Nanobody replacements against a bacterial SCP2 domain-containing protein

Target, a bacterial SCP2 domain-containing protein: MLVFTKEWIEALAASLRENEKYQKSAKGFNSTFQFVVESVPKKGVTKTKSCGLKTPECEETWEGIKTGADFTMTASYETYYKICTGKMNAIVAMTTRKAKVKGNMVKLLKYTSATNNFVEAIQQLPNEFEGDFADM

Starting nanobody, numbered sequentially like the target: EVQLQESGGGLVQAGGSLRLSCAASGRTSSIYATGWFRQAPGKEREFVAEIQVDDGSTYYADSVKGRFTISRDNAKNTVYLQMNSLKPEDTAVYYCAALVLTPRMRAYWGQGTQVTVSS

Predicted complex (target, then binder):
């Protein structure tokens, strides 16, 4: 399924609801998490995308920008491609400024396992890509 | 490794002020954000304030917004929490915490410093 679509965010939410390790580690987190995906027109991705979910219940998802989301991660489609395919560590992307997270990052000190489990759940989805990233 | 040491706690009357300090040592260049949590007796540890190294962004709990100010002295690797207009409800052990993001998300905690606000 194409990443960052309605189908994709709903599949992520469903996966997280059934993920026992994530649910245990995320108990009490109660945060909205939003992806903002910048275009890479030179590589065939011409549109910005955004979507998000409320976690850990994962009963609420959205497309577009939700005002006041607790965490917003912004990166290029290429950076997200590398993270989703395991070619780049999500934490390294943040420290090298290839991804920027707006939000109360210190809150994550109580939820470090949940954060790791969240990224792993994304990587385990049947992620499909568009443009130059589709091939291969 | 990162080590954190809090100081500046004590007893203060309601309406008074205190400044907490959190001195960091070790691999301090790996710190992404430093913040303060507090824990009152019989309650869960709660977030108070955060400052991010990258752009100096700050975040505050609603209960302290407008009264507390977090700041950082890069030369001293020290983060401060200026607490003004203190209330008895602010009585707690205050913990400094550092978020380190390389290559994995890690949390480092100080030992805590007691703040007691008397009426």
């Amino acid at each position: 399924m194409l990443v960052f679509t309605k189908e994709w965010i709903e599949a992520l939410a469903a996966s997280l609801r059934e993920n026992e390790k994530y649910q245990k580690s995320a108990k009490g987190f109660n945060s909205t998490f939003q992806f903002v995906v910048e275009s890479v027109p030179k590589k065939g991705v011409t549109k910005t995308k955004s979507c998000g979910l409320k976690t850990p219940e994962c009963e609420e998802t959205w497309e577009g920008i939700k005002t006041g989301a607790d965490f917003t991660m912004t990166a290029s489609y290429e950076t997200y491609y590398k993270i989703c395919t395991g070619k780049m560590n999500a934490i390294v992307a943040m420290t090298t400024r290839k991804a920027k997270v707006k939000g109360n990052m210190v809150k994550l000190l109580k939820y470090t396992s949940a954060t790791n489990n969240f990224v792993e759940a994304i990587q385990q989805l049947p992620n499909e890509f568009e443009g130059d990233f589709a091939d291969m | 490794e990162v080590q954190l040491q809090e100081s500046g706690g004590g007893l203060v009357q309601a309406g008074g002020s205190l400044r907490l300090s959190c001195a960091a040592s070790g691999r301090t260049s790996s710190i992404y954000a430093t913040g303060w949590f507090r824990q009152a007796p019989g309650k869960e540890r709660e977030f108070v304030a955060e400052i991010q190294v990258d752009d100096g962004s700050t975040y505050y709990a609603d209960s302290v917004k407008g009264r507390f100010t977090i700041s950082r002295d890069n030369a001293k690797n020290t983060v401060y929490l200026q607490m003004n207009s203190l209330k008895p409800e602010d009585t707690a052990v205050y913990y400094c915490a550092a978020l380190v993001l390389t290559p994995r998300m890690r949390a480092y905690w100080g030992q805590g410093t007691q703040v007691t606000v008397s009426s």

All structures and binding outcomes described here come from computational prediction, not from measurement.

Q: What does p.Ala107Val, in CDR3, do to the starting nanobody?

A: It is predicted to bind worse. Ala107 rests against target Leu109, whereas the mutant cannot be placed reliably on the target. A branched side chain may be too bulky here.

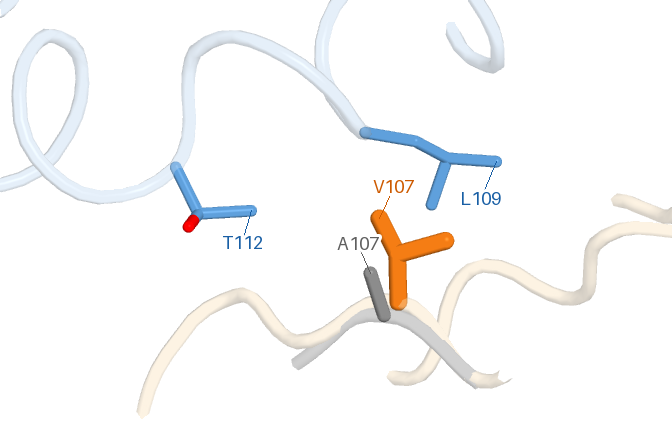
The p.Ala107Val mutant overlaid on the earlier pose near target Leu109 and Thr112, with the old side chain gray, the new one orange and target residues blue. Only one of the repeated predictions is pictured each time, with dashes for its possible hydrogen bonds; the text follows the consensus of the predictions, so the two can differ.

Q: How does p.Tyr32Ile, in CDR1, compare with the starting design?

A: It scores below it. Tyr32 lies against target Met105, and with isoleucine the binding arrangement becomes uncertain. Methionine pairs well with aromatic rings, which a shorter aliphatic group may not replace.

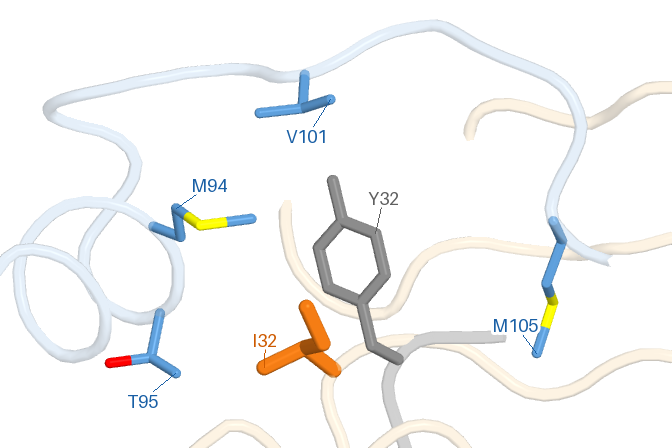
Replacement p.Tyr32Ile with target Met94, Thr95, Val101 and Met105.

Q: What about p.Tyr32Lys + p.Leu99Arg, in CDR1 and CDR3?

A: The predicted effect is negative. Both original residues contact target Met105, and Leu99 also meets target Leu109. No dependable complex emerges, possibly because charges suit this hydrophobic patch poorly, though the replacements cannot be judged separately.

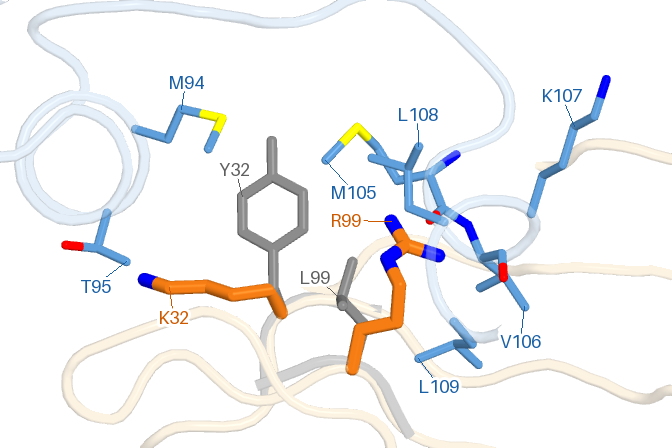
The p.Tyr32Lys + p.Leu99Arg mutant overlaid on the earlier pose near target Met94, Met105 and Leu109.

Q: How does p.Thr102Val fare in CDR3?

A: It is expected to reduce affinity. Thr102 sits against target Thr95, while the mutant has no trustworthy placement. Valine has nearly the same shape, so the hydroxyl may matter, but the contacts do not show why.

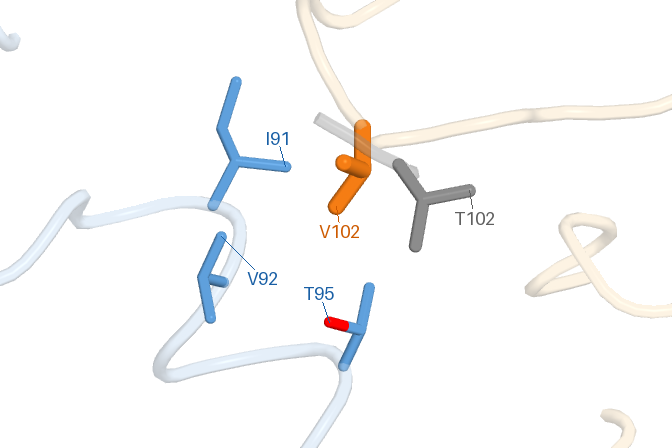
Replacement p.Thr102Val with target Ile91, Val92 and Thr95.

Q: What follows from p.Gln52Trp + p.Leu99Lys, in CDR2 and CDR3?

A: The mutant scores below the starting design, which remains the current lead. Gln52 hydrogen-bonds to the backbone of target Gly103, and Leu99 contacts target Met105 and Leu109. The mutant's position is unresolved; either a bulky ring at the polar site or a charge at the hydrophobic one could be responsible.

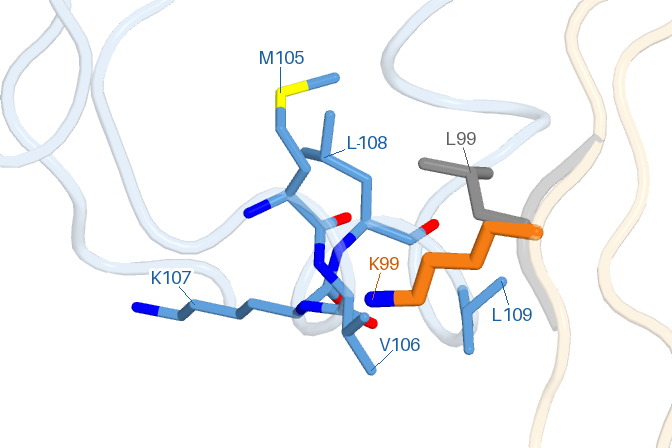
Replacement p.Leu99Lys overlaid on the earlier pose near target Met105 and Leu109.

Q: What does p.Pro103Tyr do in CDR3?

A: It is predicted to bind better and becomes the current lead. Pro103 makes a backbone hydrogen bond to target Asn89, whereas Tyr103 instead leans on Val92, in a target helix. The gain could come from that contact or from releasing proline's constraint on the loop.

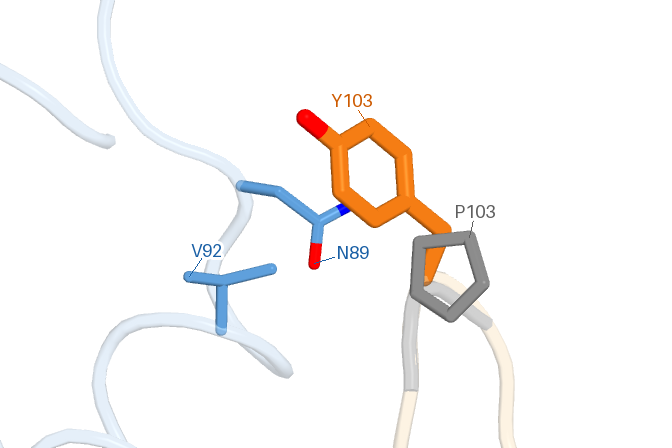
Replacement p.Pro103Tyr with target Asn89 and Val92.

Q: How does p.Tyr59Gly + p.Leu101Trp, in CDR2 and CDR3, compare with the current lead?

A: It scores far below it. Tyr59 lies against target Gly103 and hydrogen-bonds to its backbone, while Leu101 nestles against target Ile91 and Met94. The mutant finds no convincing fit. Glycine removes a side chain and tryptophan may crowd the helix, but their shares of the loss are unknown.

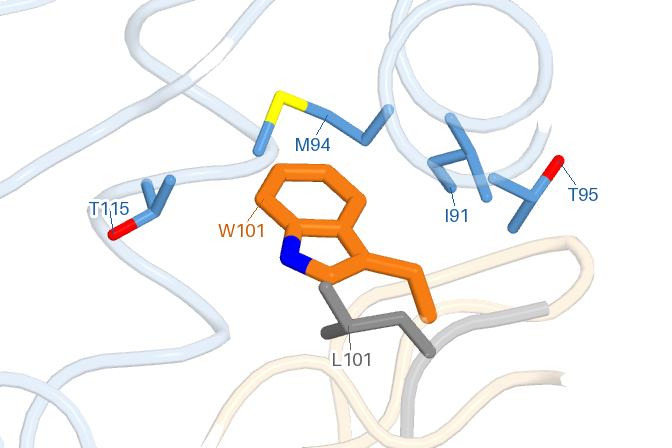
Replacement p.Leu101Trp with target Ile91, Met94, Thr95 and Thr115.

Q: What happens with p.Tyr103Arg in CDR3?

A: It is predicted to be tolerated, scoring about level with the current lead, which is kept. The contact with target Val92 gives way to a backbone hydrogen bond to target Asn89. Since such different residues perform alike, the earlier gain may owe more to removing proline than to adding a ring.

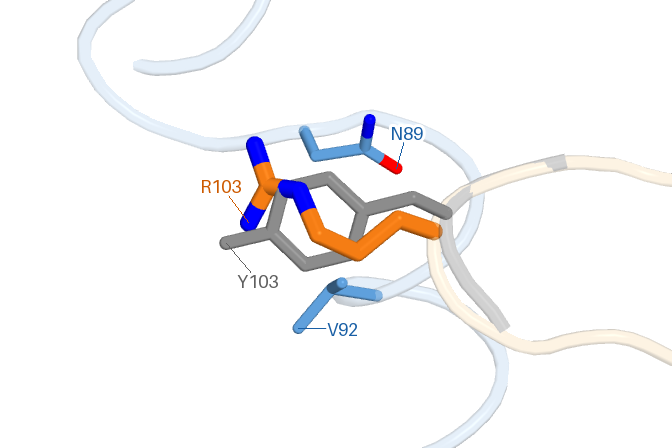
Replacement p.Tyr103Arg with target Asn89 and Val92.

Q: What is the effect of p.Ala107Gly in CDR3?

A: It is expected to enhance affinity greatly, and the mutant becomes the current lead. Alanine rests on target Leu109, but glycine only grazes it, and binder Tyr103 loses its contact with target Val92. These losses do not explain the gain. Glycine may give the loop room or flexibility to settle, consistent with valine's poorer result.

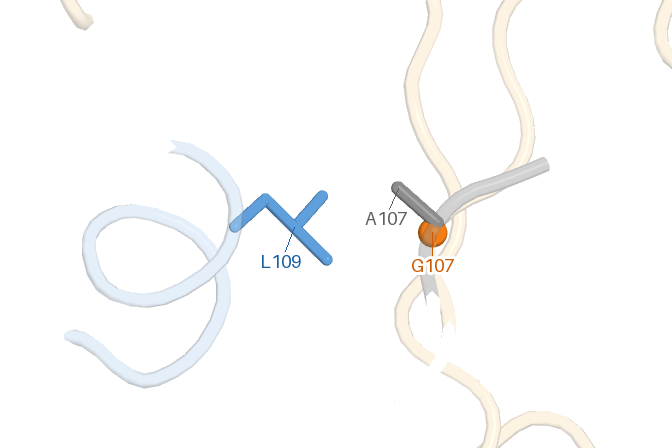
Replacement p.Ala107Gly with target Leu109.

Q: How does p.Ser30Asn fare in CDR1?

A: The predicted effect is neutral, and the current lead stands. Neither residue contacts the target consistently, so exchanging these small polar groups probably leaves the interface alone.

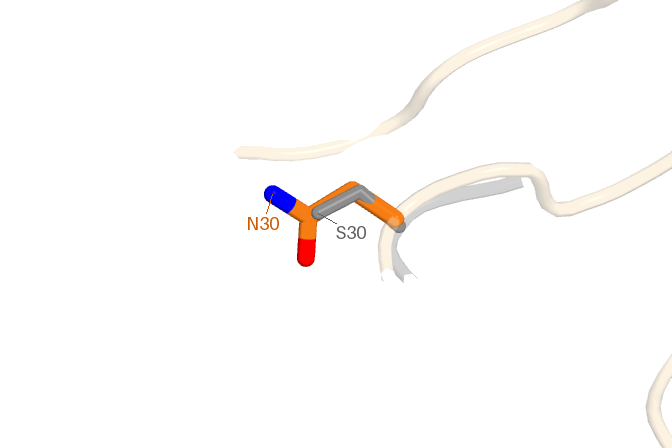
Replacement p.Ser30Asn, with no target residue close enough to draw.

Q: And p.Asp55Gly, in CDR2?

A: It scores about the same as the current lead and is not adopted. Neither aspartate nor glycine has a lasting target contact, suggesting that the charge is dispensable.

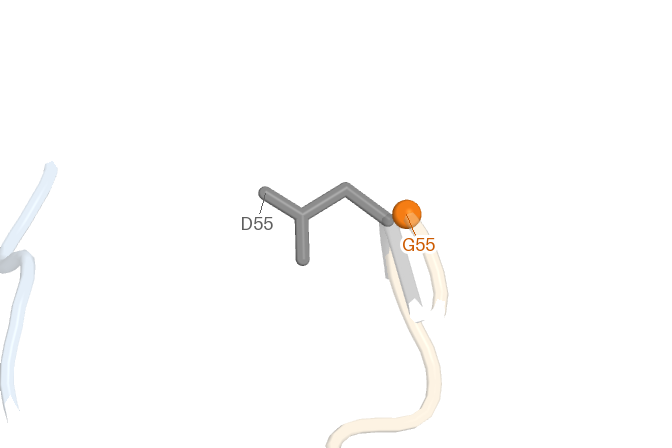
Replacement p.Asp55Gly, with no target residue close enough to draw.

Q: What comes of p.Tyr32Val + p.Leu101Ile, in CDR1 and CDR3?

A: The mutant is predicted to bind much worse. Val32 lacks tyrosine's contact with target Met105, and Ile101 meets target Thr95 instead of Ile91 and Met94. Both replacements stay hydrophobic, so reach and shape seem to matter, although neither is isolated here.

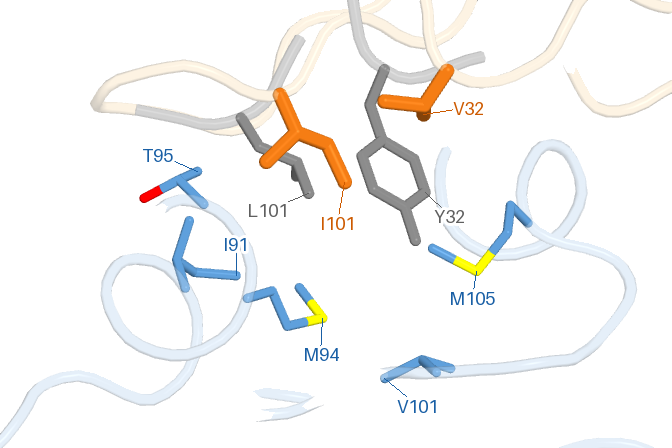
Replacements p.Tyr32Val + p.Leu101Ile with target Ile91, Met94, Thr95 and Met105.

Q: What does p.Ala98Ile do at the start of CDR3?

A: Predicted binding is essentially unchanged, so the current lead stays. Both residues merely brush target Leu109, and the extra bulk apparently adds no useful packing.

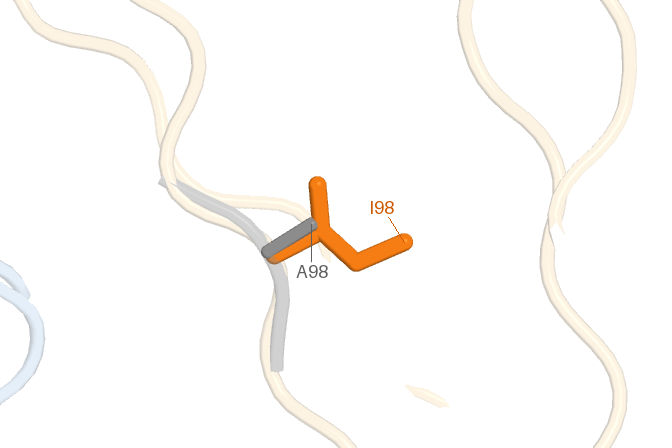
Replacement p.Ala98Ile, with no target residue close enough to draw.

Q: How does p.Gln52Lys + p.Tyr103Pro, in CDR2 and CDR3, turn out?

A: It is predicted to be very damaging. Lys52 trades glutamine's hydrogen bond to the target Gly103 backbone for one to the target Val101 backbone, and touches target Met105. Residue 103 keeps the backbone bond to target Asn89 that tyrosine makes in the current lead. Binder Leu101 and Arg104 also gain contacts with target Thr95 and Asn116, respectively, so added contacts are no guarantee. Proline's return may contribute, given its earlier showing, but so may lysine.

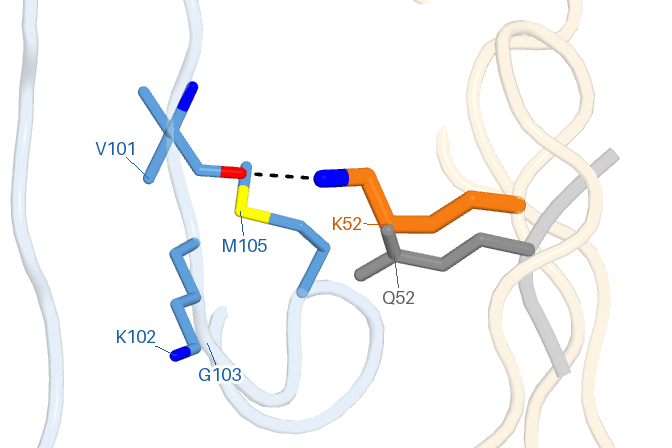
Replacement p.Gln52Lys with target Val101, Lys102, Gly103 and Met105.

Q: What is the result of p.Glu50Ile in CDR2?

A: The predicted effect is strongly negative. Glu50 lies along target Asn104, Met105 and Val106 and hydrogen-bonds to the backbone of Met105 and Val106. Isoleucine's side chain cannot form such bonds and hardly reaches these residues.

The nanobody shifts: its Gln52 and Tyr59 lose their bonds to target Gly103, and its Phe47 leaves target Asn104. New contacts, from binder Phe37 to target Leu109 and binder Met105 to target Asn116, do not compensate. Glutamate thus appears to anchor the neighbouring interactions.

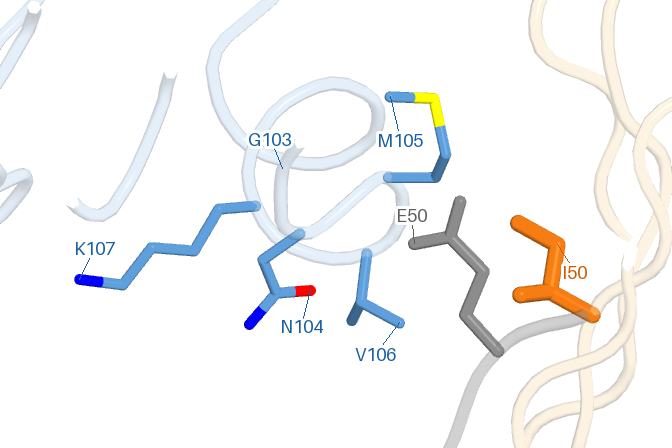
Replacement p.Glu50Ile with target Gly103, Asn104, Met105 and Val106.

Q: What about p.Asp55Gly + p.Arg106Val, in CDR2 and CDR3?

A: The pair is predicted to be advantageous, and both replacements enter the current lead. Residue 55 still has no regular target contact, and residue 106 still only skims target Leu109. Elsewhere, binder Glu44 gains a salt bridge with target Lys110 and binder Met105 reaches target Thr115, while binder Leu101 leaves target Met94.

Because p.Asp55Gly alone was neutral, p.Arg106Val is the likelier cause, though it is not tested by itself. It may act indirectly, by adjusting the loop or removing a positive charge from a binder facing a lysine-rich surface.

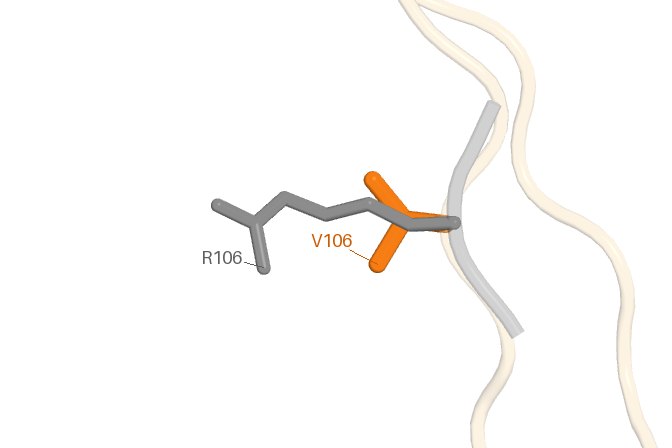
Replacement p.Arg106Val, with no target residue close enough to draw.

Q: How does p.Gly107Leu fare in CDR3?

A: It is expected to reduce affinity sharply. Glycine makes only glancing contact with target Leu109, and with leucine no reliable binding arrangement is found. As with valine, the likely problem is too little space for a side chain.

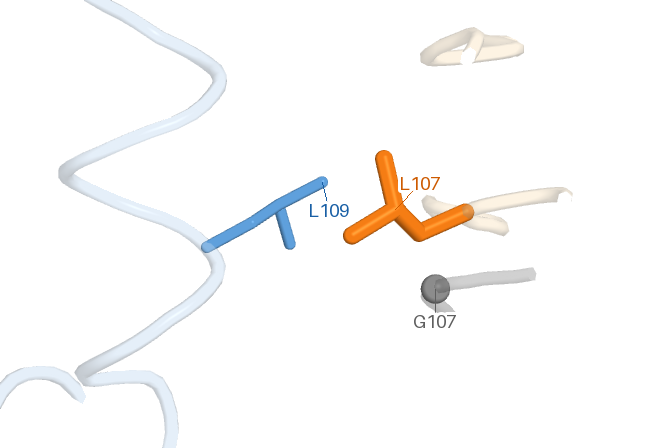
Replacement p.Gly107Leu with target Leu109.

Q: What happens with p.Thr34Met + p.Gly107Gln, in CDR1 and CDR3?

A: The mutant scores far below the current lead. Thr34 and Gly107 lie just within reach of target Val106 and Leu109, respectively, and enlarging both leaves the complex poorly defined. This fits the apparent size limit at binder position 107, though methionine could also contribute.

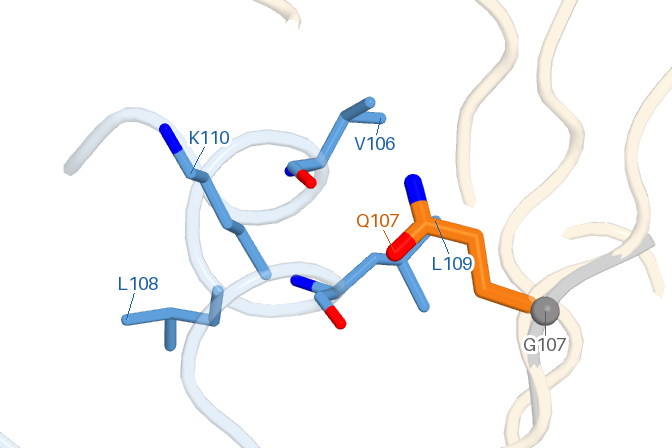
Replacement p.Gly107Gln overlaid on the earlier pose near target Val106, Leu108, Leu109 and Lys110.

The best design overall carries p.Asp55Gly + p.Pro103Tyr + p.Arg106Val + p.Ala107Gly. It is predicted to bind far better than the starting nanobody, with a confidently modelled interface.

Its sequence is: EVQLQESGGGLVQAGGSLRLSCAASGRTSSIYATGWFRQAPGKEREFVAEIQVDGGSTYYADSVKGRFTISRDNAKNTVYLQMNSLKPEDTAVYYCAALVLTYRMVGYWGQGTQVTVSS

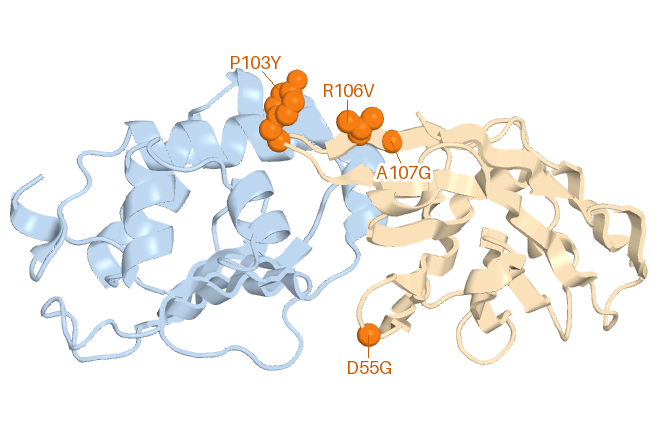
The whole final complex, with the target pale blue, the binder pale orange and side chains that differ from the start as orange spheres.

What does this target want from a binder? The predictions favor polar partners for the exposed backbone from target Gly103 to Val106: above all binder Glu50, supported by Gln52 and Tyr59. They also favor well-fitted hydrophobic side chains on the target's helices. Binder Tyr32 and Leu99 cover target Met105, Leu99 and Trp109 meet target Leu109, and binder Leu101 and Met105 meet target Ile91. In the framework, Phe37 contacts target Val106, Phe47 contacts target Asn104 and Lys107, and Glu44 and the Arg45 backbone engage target Lys110.

Within CDR3, the predictions favor glycine at 107, threonine over valine at 102, tyrosine or arginine over proline at 103 and, less certainly, valine over arginine at 106. Binder positions 30, 55 and 98 appear tolerant of the replacements tried. The changes to avoid are bulk at 107, loss of the carboxylate at 50 and loss of the ring at 32. Charges at 99 and reshaping Leu101 also look unfavorable, though that evidence comes only from paired replacements.